Substitutions in a nanobody against nucleoid-associated protein H0W96_08960

The target is the bacterial nucleoid-associated protein H0W96_08960.

Target sequence: MPQPNMNQMMQQVQKMQKDMMAAQEQLANETVSSSAGGGMVTVTVTGDLVVKDIKIDPQAIDPEDPELLQDMVLAAVNEAIRQAQEMAANKMGGLTGGLDLGGLGGLGLGM

Starting nanobody, numbered sequentially: EVQLVESGGGLVQPGGSLTLSCAASGFNVLLYVIAWYRQAPGKKRELVAGILPGVKWNYMDSVKGRFTISRDNAKNSVYLQMNSLRAEDTAVYYCARLLLVHLLLGGIKHWGQGTLVTVSS

Here is the predicted structure of the unmutated complex.
Amino acid sequence: MPQPNMNQMMQQVQKMQKDMMAAQEQLANETVSSSAGGGMVTVTVTGDLVVKDIKIDPQAIDPEDPELLQDMVLAAVNEAIRQAQEMAANKMGGLTGGLDLGGLGGLGLGM
Amino acid sequence: EVQLVESGGGLVQPGGSLTLSCAASGFNVLLYVIAWYRQAPGKKRELVAGILPGVKWNYMDSVKGRFTISRDNAKNSVYLQMNSLRAEDTAVYYCARLLLVHLLLGGIKHWGQGTLVTVSS
């Protein structure tokens, strides 16, 4: 391939920027779900970390032991958030894998 | 409201180390390009290091091998580990949120307040 010139680099950066912005919008509409207690508690979170839903199986509700339910909810929420962050990292990482900021800095373009 | 707050600057001897922190609010640092710039007195602000969305890390040539940028998604923060500091590293360090095109065209709108790093014997 010929060496990229400034116009080609600008087009690559603009395309990557457009793709990143589209991915940010998609993440707000994508969800992950995580469960605790063998499925007793299920939490659903968007790619931009909004909790959309918490479902609790009535069998998980024991008035004699509220801490068990609290622990299950805490576990499911934390895991759902971790998975949502991983999904976002994977989607964004796939878009940015070809860009080397060090190369841009070496060209003096980060003025 | 988009905010970036730098901390961790200070006075250090040559060869020493500092860790700068950039705490972000109003947006998710995972989803944006975050960069560290520095400005010595009388000099133009220059790019030091940047981090792309996701898990990919990139460093600029001026401090390669001495500075390491990282991101903590849970704390919504970006860090600059500065090792083997030299007198010429003395500057106000700024954290910025940017679009990739800003690296080519300038026009960055979201800056922190800056944190002073002084490297002196």
């Amino acid at each position: 391939m010929p060496q990229p010139n400034m116009n080609q680099m600008m087009q690559q950066v603009q395309k990557m920027q457009k793709d990143m912005m589209a991915a940010q919008e998609q993440l707000a509409n994508e969800t992950v779900s995580s469960s605790a207690g063998g499925g007793m508690v299920t939490v659903t979170v968007t790619g931009d970390l909004v909790v959309k839903d918490i479902k609790i199986d009535p069998q998980a509700i024991d008035p004699e032991d509220p801490e068990l339910l609290q622990d299950m909810v805490l576990a499911a929420v934390n895991e759902a958030i971790r998975q949502a962050q991983e999904m976002a990292a994977n989607k964004m990482g796939g878009l940015t894998g070809g860009l080397d900021l060090g190369g841009l800095g070496g060209l003096g373009l980060g003025m | 409201e988009v905010q970036l707050v730098e901390s961790g600057g200070g006075l250090v001897q040559p060869g020493g180390s500092l860790t700068l922190s950039c705490a972000a609010s109003g947006f998710n640092v995972l989803l944006y390009v975050i960069a560290w710039y520095r400005q010595a007195p009388g000099k133009k602000r220059e790019l030091v290091a940047g981090i792309l969305p996701g898990v990919k890390w990139n460093y600029m040539d001026s401090v390669k091998g001495r500075f390491t940028i990282s991101r903590d998604n849970a704390k919504n923060s970006v860090y600059l580990q500065m090792n083997s500091l030299r007198a010429e590293d003395t500057a106000v360090y700024y954290c910025a949120r940017l679009l990739l095109v800003h690296l080519l065209l300038g026009g960055i709108k979201h800056w922190g307040q800056g944190t002073l790093v002084t490297v002196s014997s």

All structures and binding outcomes here are computational estimates, and none has been measured.

Step 1. Carrying leucine 99 to aspartate in CDR3, the binder is predicted to attach less firmly. The leucine rests against target Gln17, while the variant has no reliable placement to show what aspartate does. The start remains the parent, the running best from which each step is made.

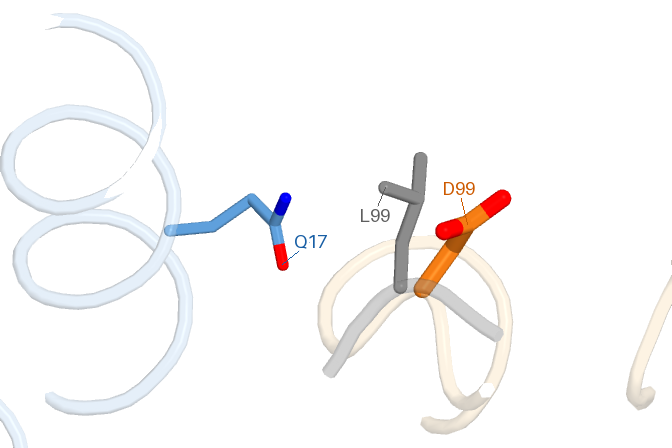
Leucine 99 to aspartate beside target Gln17, with the old side chain gray, the new one orange and the target blue. Dashes in these pictures mark polar contacts in a single prediction; the description keeps to bonds found in a majority of the models.

Step 2. With asparagine 28 to proline, leucine 104 to valine and leucine 105 to tyrosine, the modelled complex seems more tightly bound. In CDR3, Val104 keeps target Met10 and Val13 but loses Leu109, while Tyr105 stays on target Met10 and adds a hydrogen bond to Gln14. Pro28 in CDR1 only grazes the target. No substitution can be credited alone, and all three enter the parent.

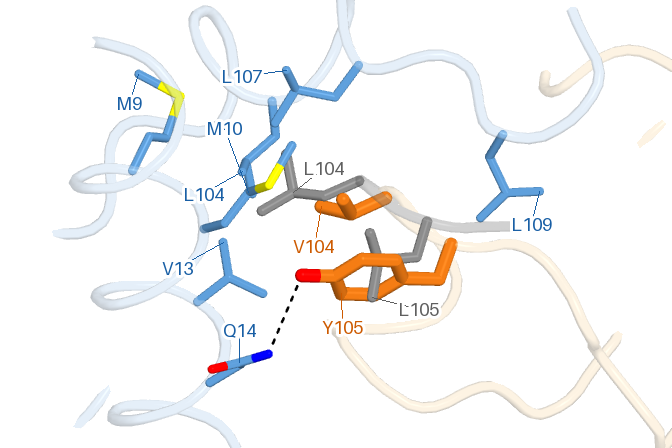
Leucine 104 to valine and leucine 105 to tyrosine near target Met10, Val13 and Gln14.

Step 3. Consider leucine 30 to asparagine, tyrosine 59 to isoleucine, leucine 100 to asparagine and leucine 103 to valine, which together greatly worsen predicted binding. No dependable complex emerges. The parent's Leu100 lies against target Met16 and Met20, and its Leu30 against Ala88 and Ala89, so polar asparagines plausibly suit these greasy patches poorly.

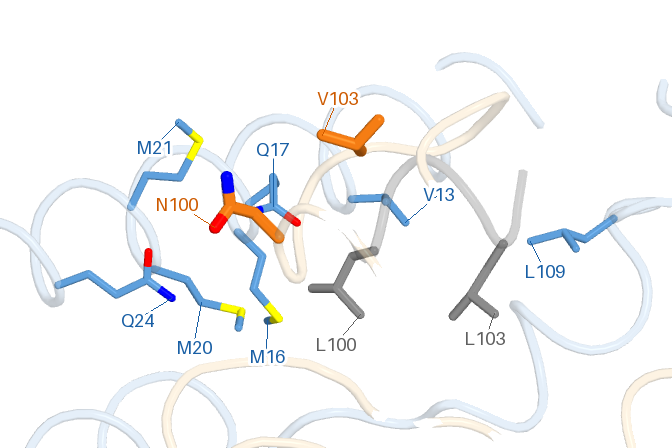
Leucine 100 to asparagine and leucine 103 to valine, overlaid on the parent's pose, near target Met16, Gln17 and Met20.

Step 4. The combined change of valine 33 to isoleucine, leucine 99 to aspartate, histidine 102 to glutamate and tyrosine 105 to leucine helps predicted binding. The longer Ile33 in CDR1 reaches target Met20 and Leu101, and binder Asp99 hydrogen-bonds to target Gln17. Binder Leu105 gives up the bond to target Gln14, while position 102 still has no stable contact. Aspartate 99 loses on its own in step 1, so its companions may either accommodate it or outweigh its cost. All four are carried forward.

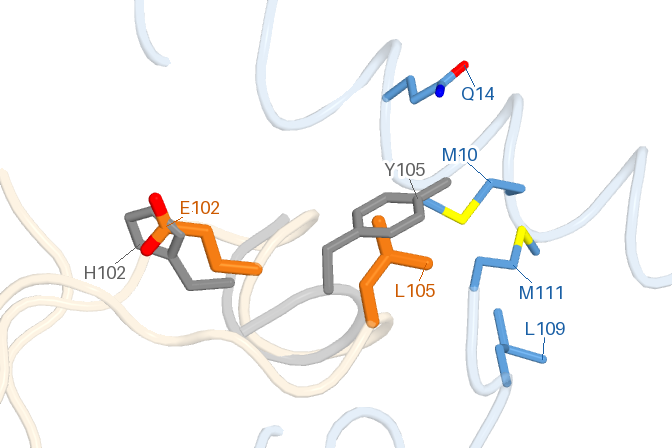
Tyrosine 105 to leucine and histidine 102 to glutamate, with target Met10, Gln14 and Leu109.

Step 5. The computed verdict on tyrosine 32 to threonine, glycine 50 to glutamate and leucine 52 to phenylalanine is sharply reduced binding. The parent's Tyr32 touches target Gln24, and its CDR2 residues Gly50 and Leu52 sit by target Leu101. Added charge and bulk may crowd that leucine, though the variant cannot be placed with confidence.

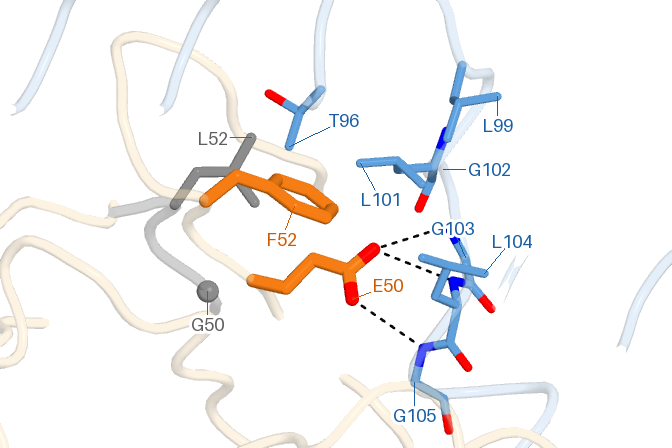
Leucine 52 to phenylalanine and glycine 50 to glutamate near target Thr96, Leu99 and Leu101.

Step 6. Carrying leucine 31 to aspartate, the binder is expected to attach far less firmly. This CDR1 leucine nestles against target Gln24, Leu27 and Asp48. The variant's position is uncertain, but aspartate would remove hydrophobic surface and bring a like charge toward target Asp48.

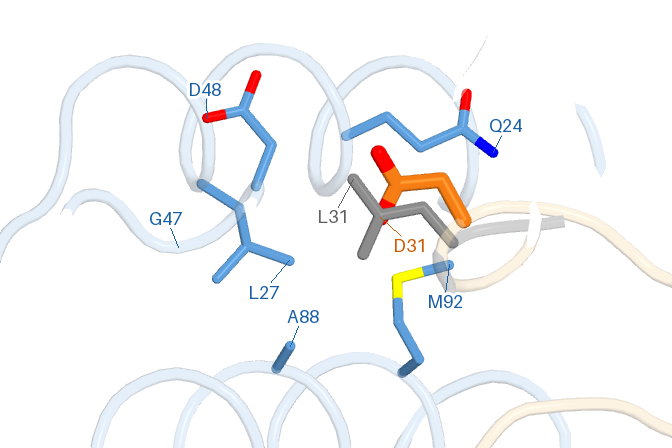
Leucine 31 to aspartate, overlaid on the parent's pose, near target Gln24, Leu27 and Asp48.

Step 7. With leucine 30 to methionine, glycine 54 to glutamate and leucine 105 to asparagine, the modelled complex seems much more loosely bound. Binder Met30 adds contact with target Gln85 and Ala89, and binder Glu54 hydrogen-bonds to target Thr96. The polar Asn105 loosens the binder's hold on target Met10, a possible cost, but the contacts hardly explain so large a drop.

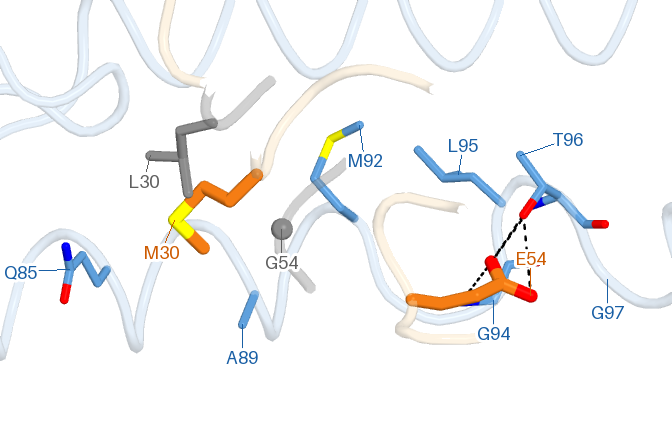
Leucine 30 to methionine and glycine 54 to glutamate near target Gln85, Ala89 and Thr96.

Step 8. Consider valine 29 to alanine, aspartate 99 to asparagine, glutamate 102 to aspartate and leucine 105 to threonine, which together worsen predicted binding. Binder Asn99 lacks the hydrogen bond to target Gln17, and Thr105 trades packing on target Met10 for a backbone bond with Gly110. Binder positions 29 and 102 make no lasting contact either way.

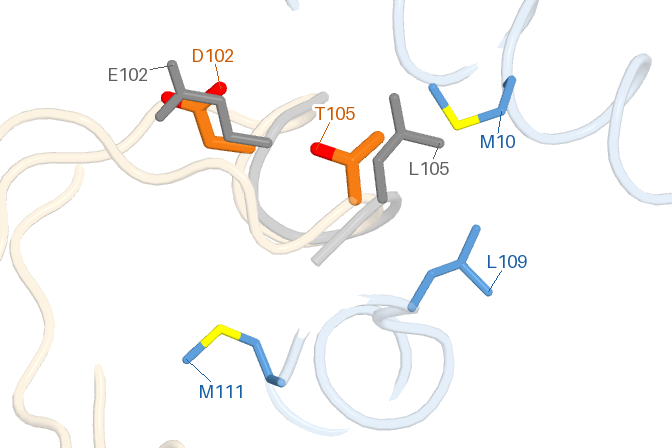
Leucine 105 to threonine and glutamate 102 to aspartate, with target Met10, Leu109 and Met111.

Step 9. The tryptophan 57 to proline change helps predicted binding. Neither residue steadily touches the target, so the effect is probably indirect, with proline's restricted backbone perhaps shaping CDR2. Nearby, binder Pro53 regains a backbone hydrogen bond to target Thr96, and binder Val55 settles onto Gly93 and Thr96, although binder Leu30 leaves target Ala88. This variant becomes the parent.

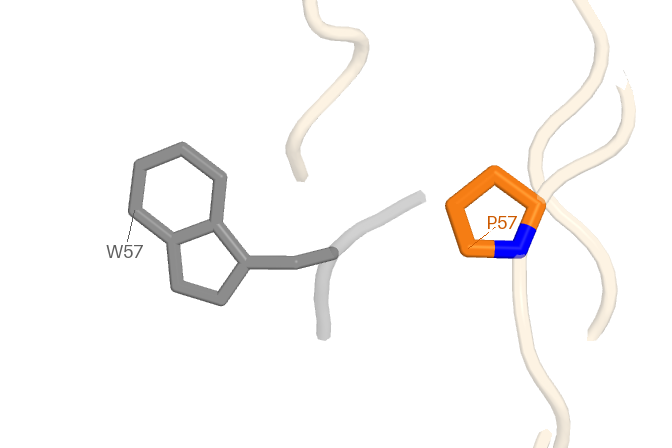
Tryptophan 57 to proline, with the earlier binder overlaid on the variant's pose and no target residue close enough to draw.

Step 10. The computed verdict on valine 55 to glycine, valine 101 to glutamate and valine 104 to leucine is reduced binding. Binder Glu101 gains a hydrogen bond to target Gln14, but Gly55 has no side chain to cover target Gly93 and Thr96. Binder Leu104 also lacks the backbone bond that valine now makes with target Leu109.

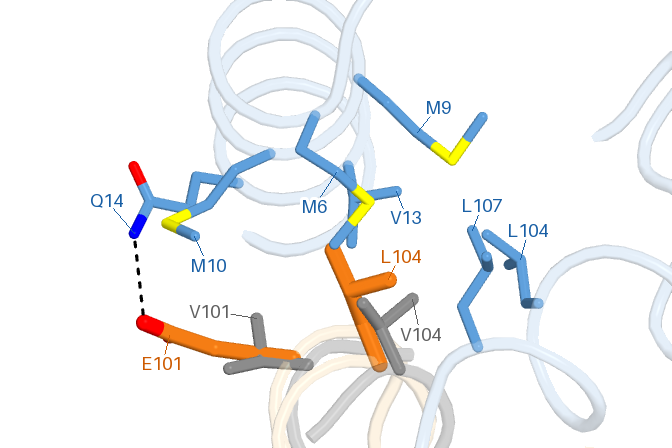
Valine 104 to leucine and valine 101 to glutamate near target Met10, Val13 and Gln14.

Step 11. Carrying leucine 31 to serine, tyrosine 32 to histidine, glycine 54 to leucine and leucine 105 to isoleucine, the binder is predicted to attach far less firmly. There is no trustworthy arrangement to inspect. Losing binder Leu31 from target Gln24, Leu27 and Asp48 is a reasonable suspect, given step 6.

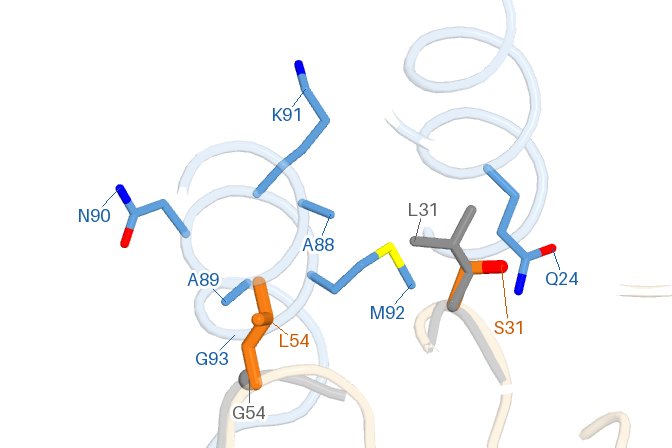
Leucine 31 to serine and glycine 54 to leucine, overlaid on the parent's pose, near target Gln24, Ala89 and Gly93.

Step 12. With isoleucine 34 to valine, valine 55 to glycine, aspartate 99 to threonine and leucine 105 to threonine, the modelled complex seems much more loosely bound. Binder Thr99 preserves the hydrogen bond to target Gln17, so lost packing is the likelier cause. Binder position 55 leaves target Gly93 and Thr96, position 105 leaves Met10 and Leu109, and the binder's unchanged Leu31 slips off Leu27.

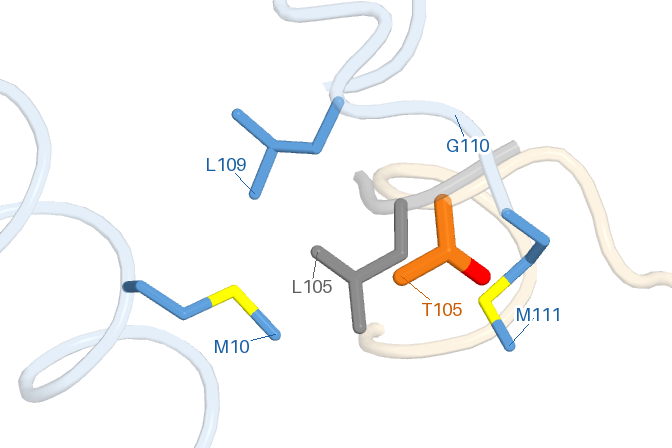
Leucine 105 to threonine near target Met10, Leu109 and Gly110.

Step 13. Consider proline 28 to isoleucine, valine 101 to leucine and leucine 105 to threonine, which together greatly worsen predicted binding. Binder Ile28 adds target Leu49, but the neighbouring binder leucines 30 and 31 lose contacts. In CDR3, close packing against target Met10, Gln14 and Gln17 fades, so both loops appear unsettled.

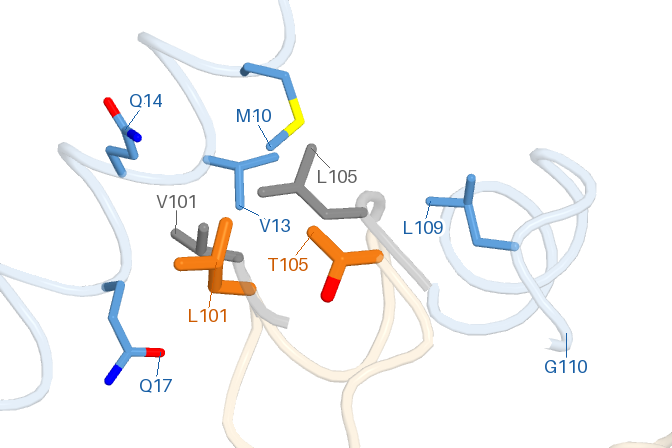
Valine 101 to leucine and leucine 105 to threonine near target Met10, Gln14 and Gln17.

Step 14. The combined change of leucine 31 to valine, glycine 54 to proline and valine 104 to tyrosine badly hurts predicted binding. The binder's shorter Val31 no longer reaches target Leu27 or Asp48, and its bulky Tyr104 lies toward target Met9 and Met10 without the backbone bond to Leu109. Binder Pro54 meets target Ala89, but the adjacent Val55 loses its packing.

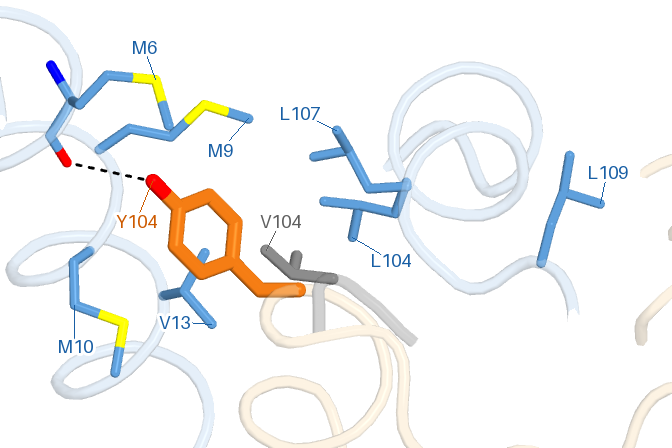
Valine 104 to tyrosine near target Met9, Met10, Val13 and Leu109.

Step 15. The computed verdict on isoleucine 34 to valine, valine 55 to glycine, valine 101 to leucine and leucine 105 to threonine is reduced binding. Binder Leu101 still meets target Gln14, but Gly55 and Thr105 surrender the packing on target Thr96 and Met10 respectively, probably because they offer less nonpolar surface.

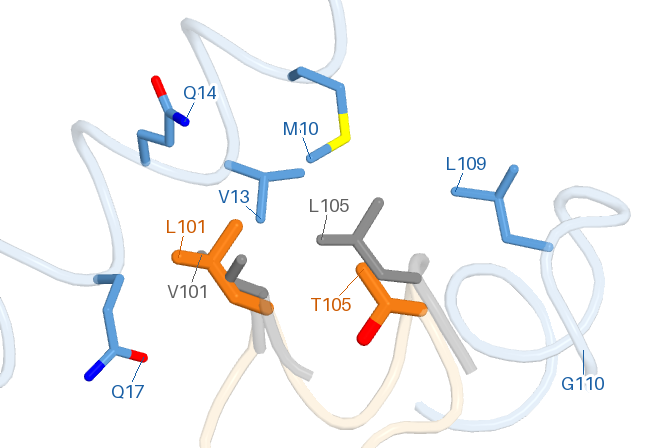
Valine 101 to leucine and leucine 105 to threonine near target Val13, Gln14 and Leu109.

Step 16. Carrying isoleucine 33 to threonine, proline 53 to isoleucine and valine 104 to leucine, the binder is expected to attach far less firmly. The parent's Ile33 bridges target Met20 and Leu101, and its Pro53 fits against Met92 and Thr96. Added polarity or an altered loop shape could spoil these fits, but the variant's binding geometry is unresolved.

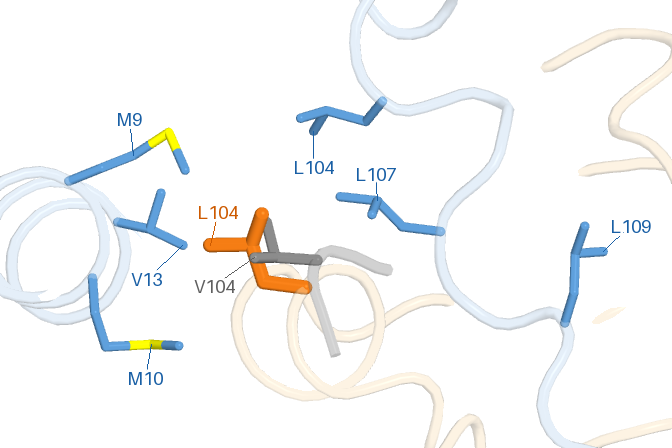
Valine 104 to leucine near target Met10, Val13 and Leu109.

Step 17. With valine 55 to glycine, leucine 105 to threonine and lysine 109 to histidine, the modelled complex seems more loosely bound. Binder Gly55 again loses target Gly93 and Thr96, the backbone bond from binder Pro53 disappears, and Thr105 merely brushes target Met10. Binder position 109 has no persistent contact in either form.

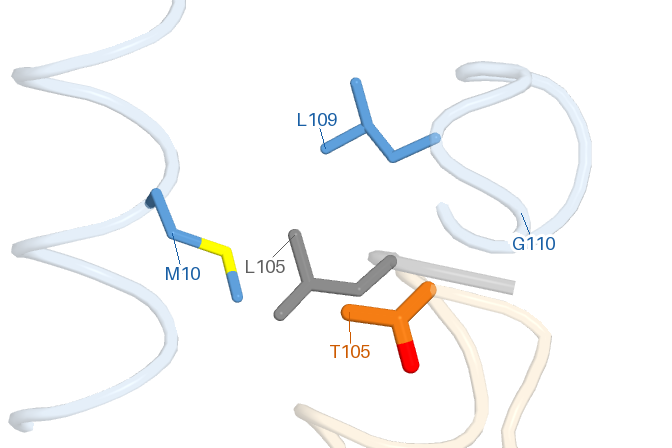
Leucine 105 to threonine beside target Met10, Leu109 and Gly110.

Step 18. Consider leucine 30 to tryptophan, aspartate 99 to tyrosine and leucine 103 to histidine, which together greatly worsen predicted binding. No convincing complex forms in the prediction. Large rings may not fit where the parent's Leu30 meets target Leu49 and Gln85, or where its Asp99 meets Gln17. Histidine may also be too polar for target Leu101 and Leu104.

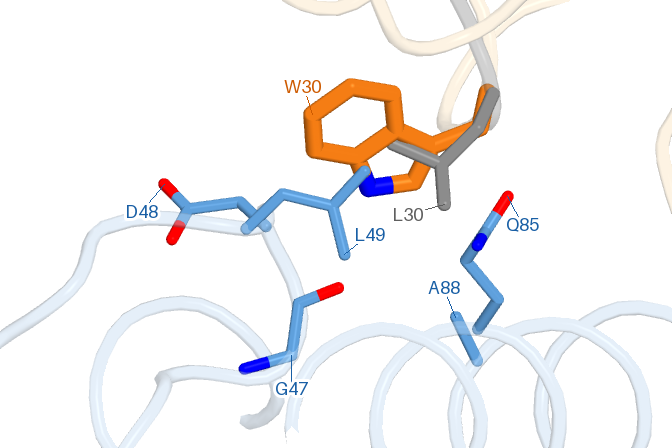
Leucine 30 to tryptophan, overlaid on the parent's pose, near target Asp48, Leu49 and Gln85.

The best design overall is the parent from step 9, predicted to bind far better than the start. It carries Pro28, Ile33, Pro57, Asp99, Glu102 and Val104.

Final sequence: EVQLVESGGGLVQPGGSLTLSCAASGFPVLLYIIAWYRQAPGKKRELVAGILPGVKPNYMDSVKGRFTISRDNAKNSVYLQMNSLRAEDTAVYYCARLDLVELVLGGIKHWGQGTLVTVSS

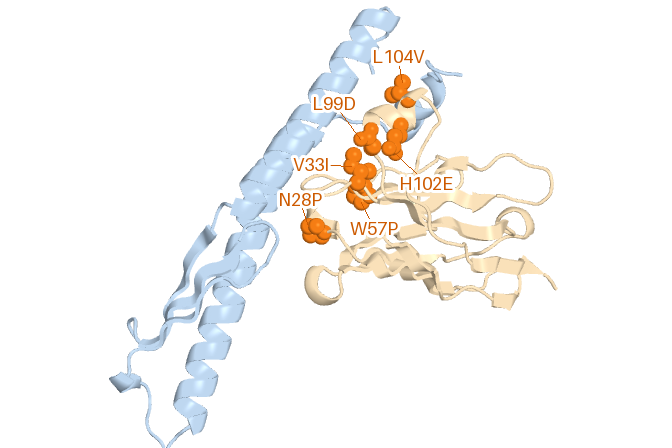
The whole final complex, with the target pale blue, the binder pale orange and side chains that differ from the start as orange spheres.

The predictions favor a mostly hydrophobic surface spread over all three binder loops. In CDR1, that means Leu30 against target Leu49 and Gln85, Leu31 against target Gln24, Leu27 and Asp48, and Ile33 between target Met20 and Leu101. In CDR2, Leu52, Pro53 and Val55 cover the target from Met92 to Leu101, apparently supported by proline at binder position 57. In CDR3, leucines at 100, 103 and 105 and compact valines at 101 and 104 engage the target's Met10 to Met20 helix and its leucine-rich tail. Hydrogen bonds to target Gln17, Gln24 and Thr96 complement this packing.

The predictions disfavor aspartate at binder position 31, and combinations that put glycine at 55, threonine or asparagine at 105, larger residues at glycines 50 and 54, or polar residues at 100 and 103. The preferences for Leu31 and Pro57 rest on single substitutions, while the others are inferred from contacts and grouped changes.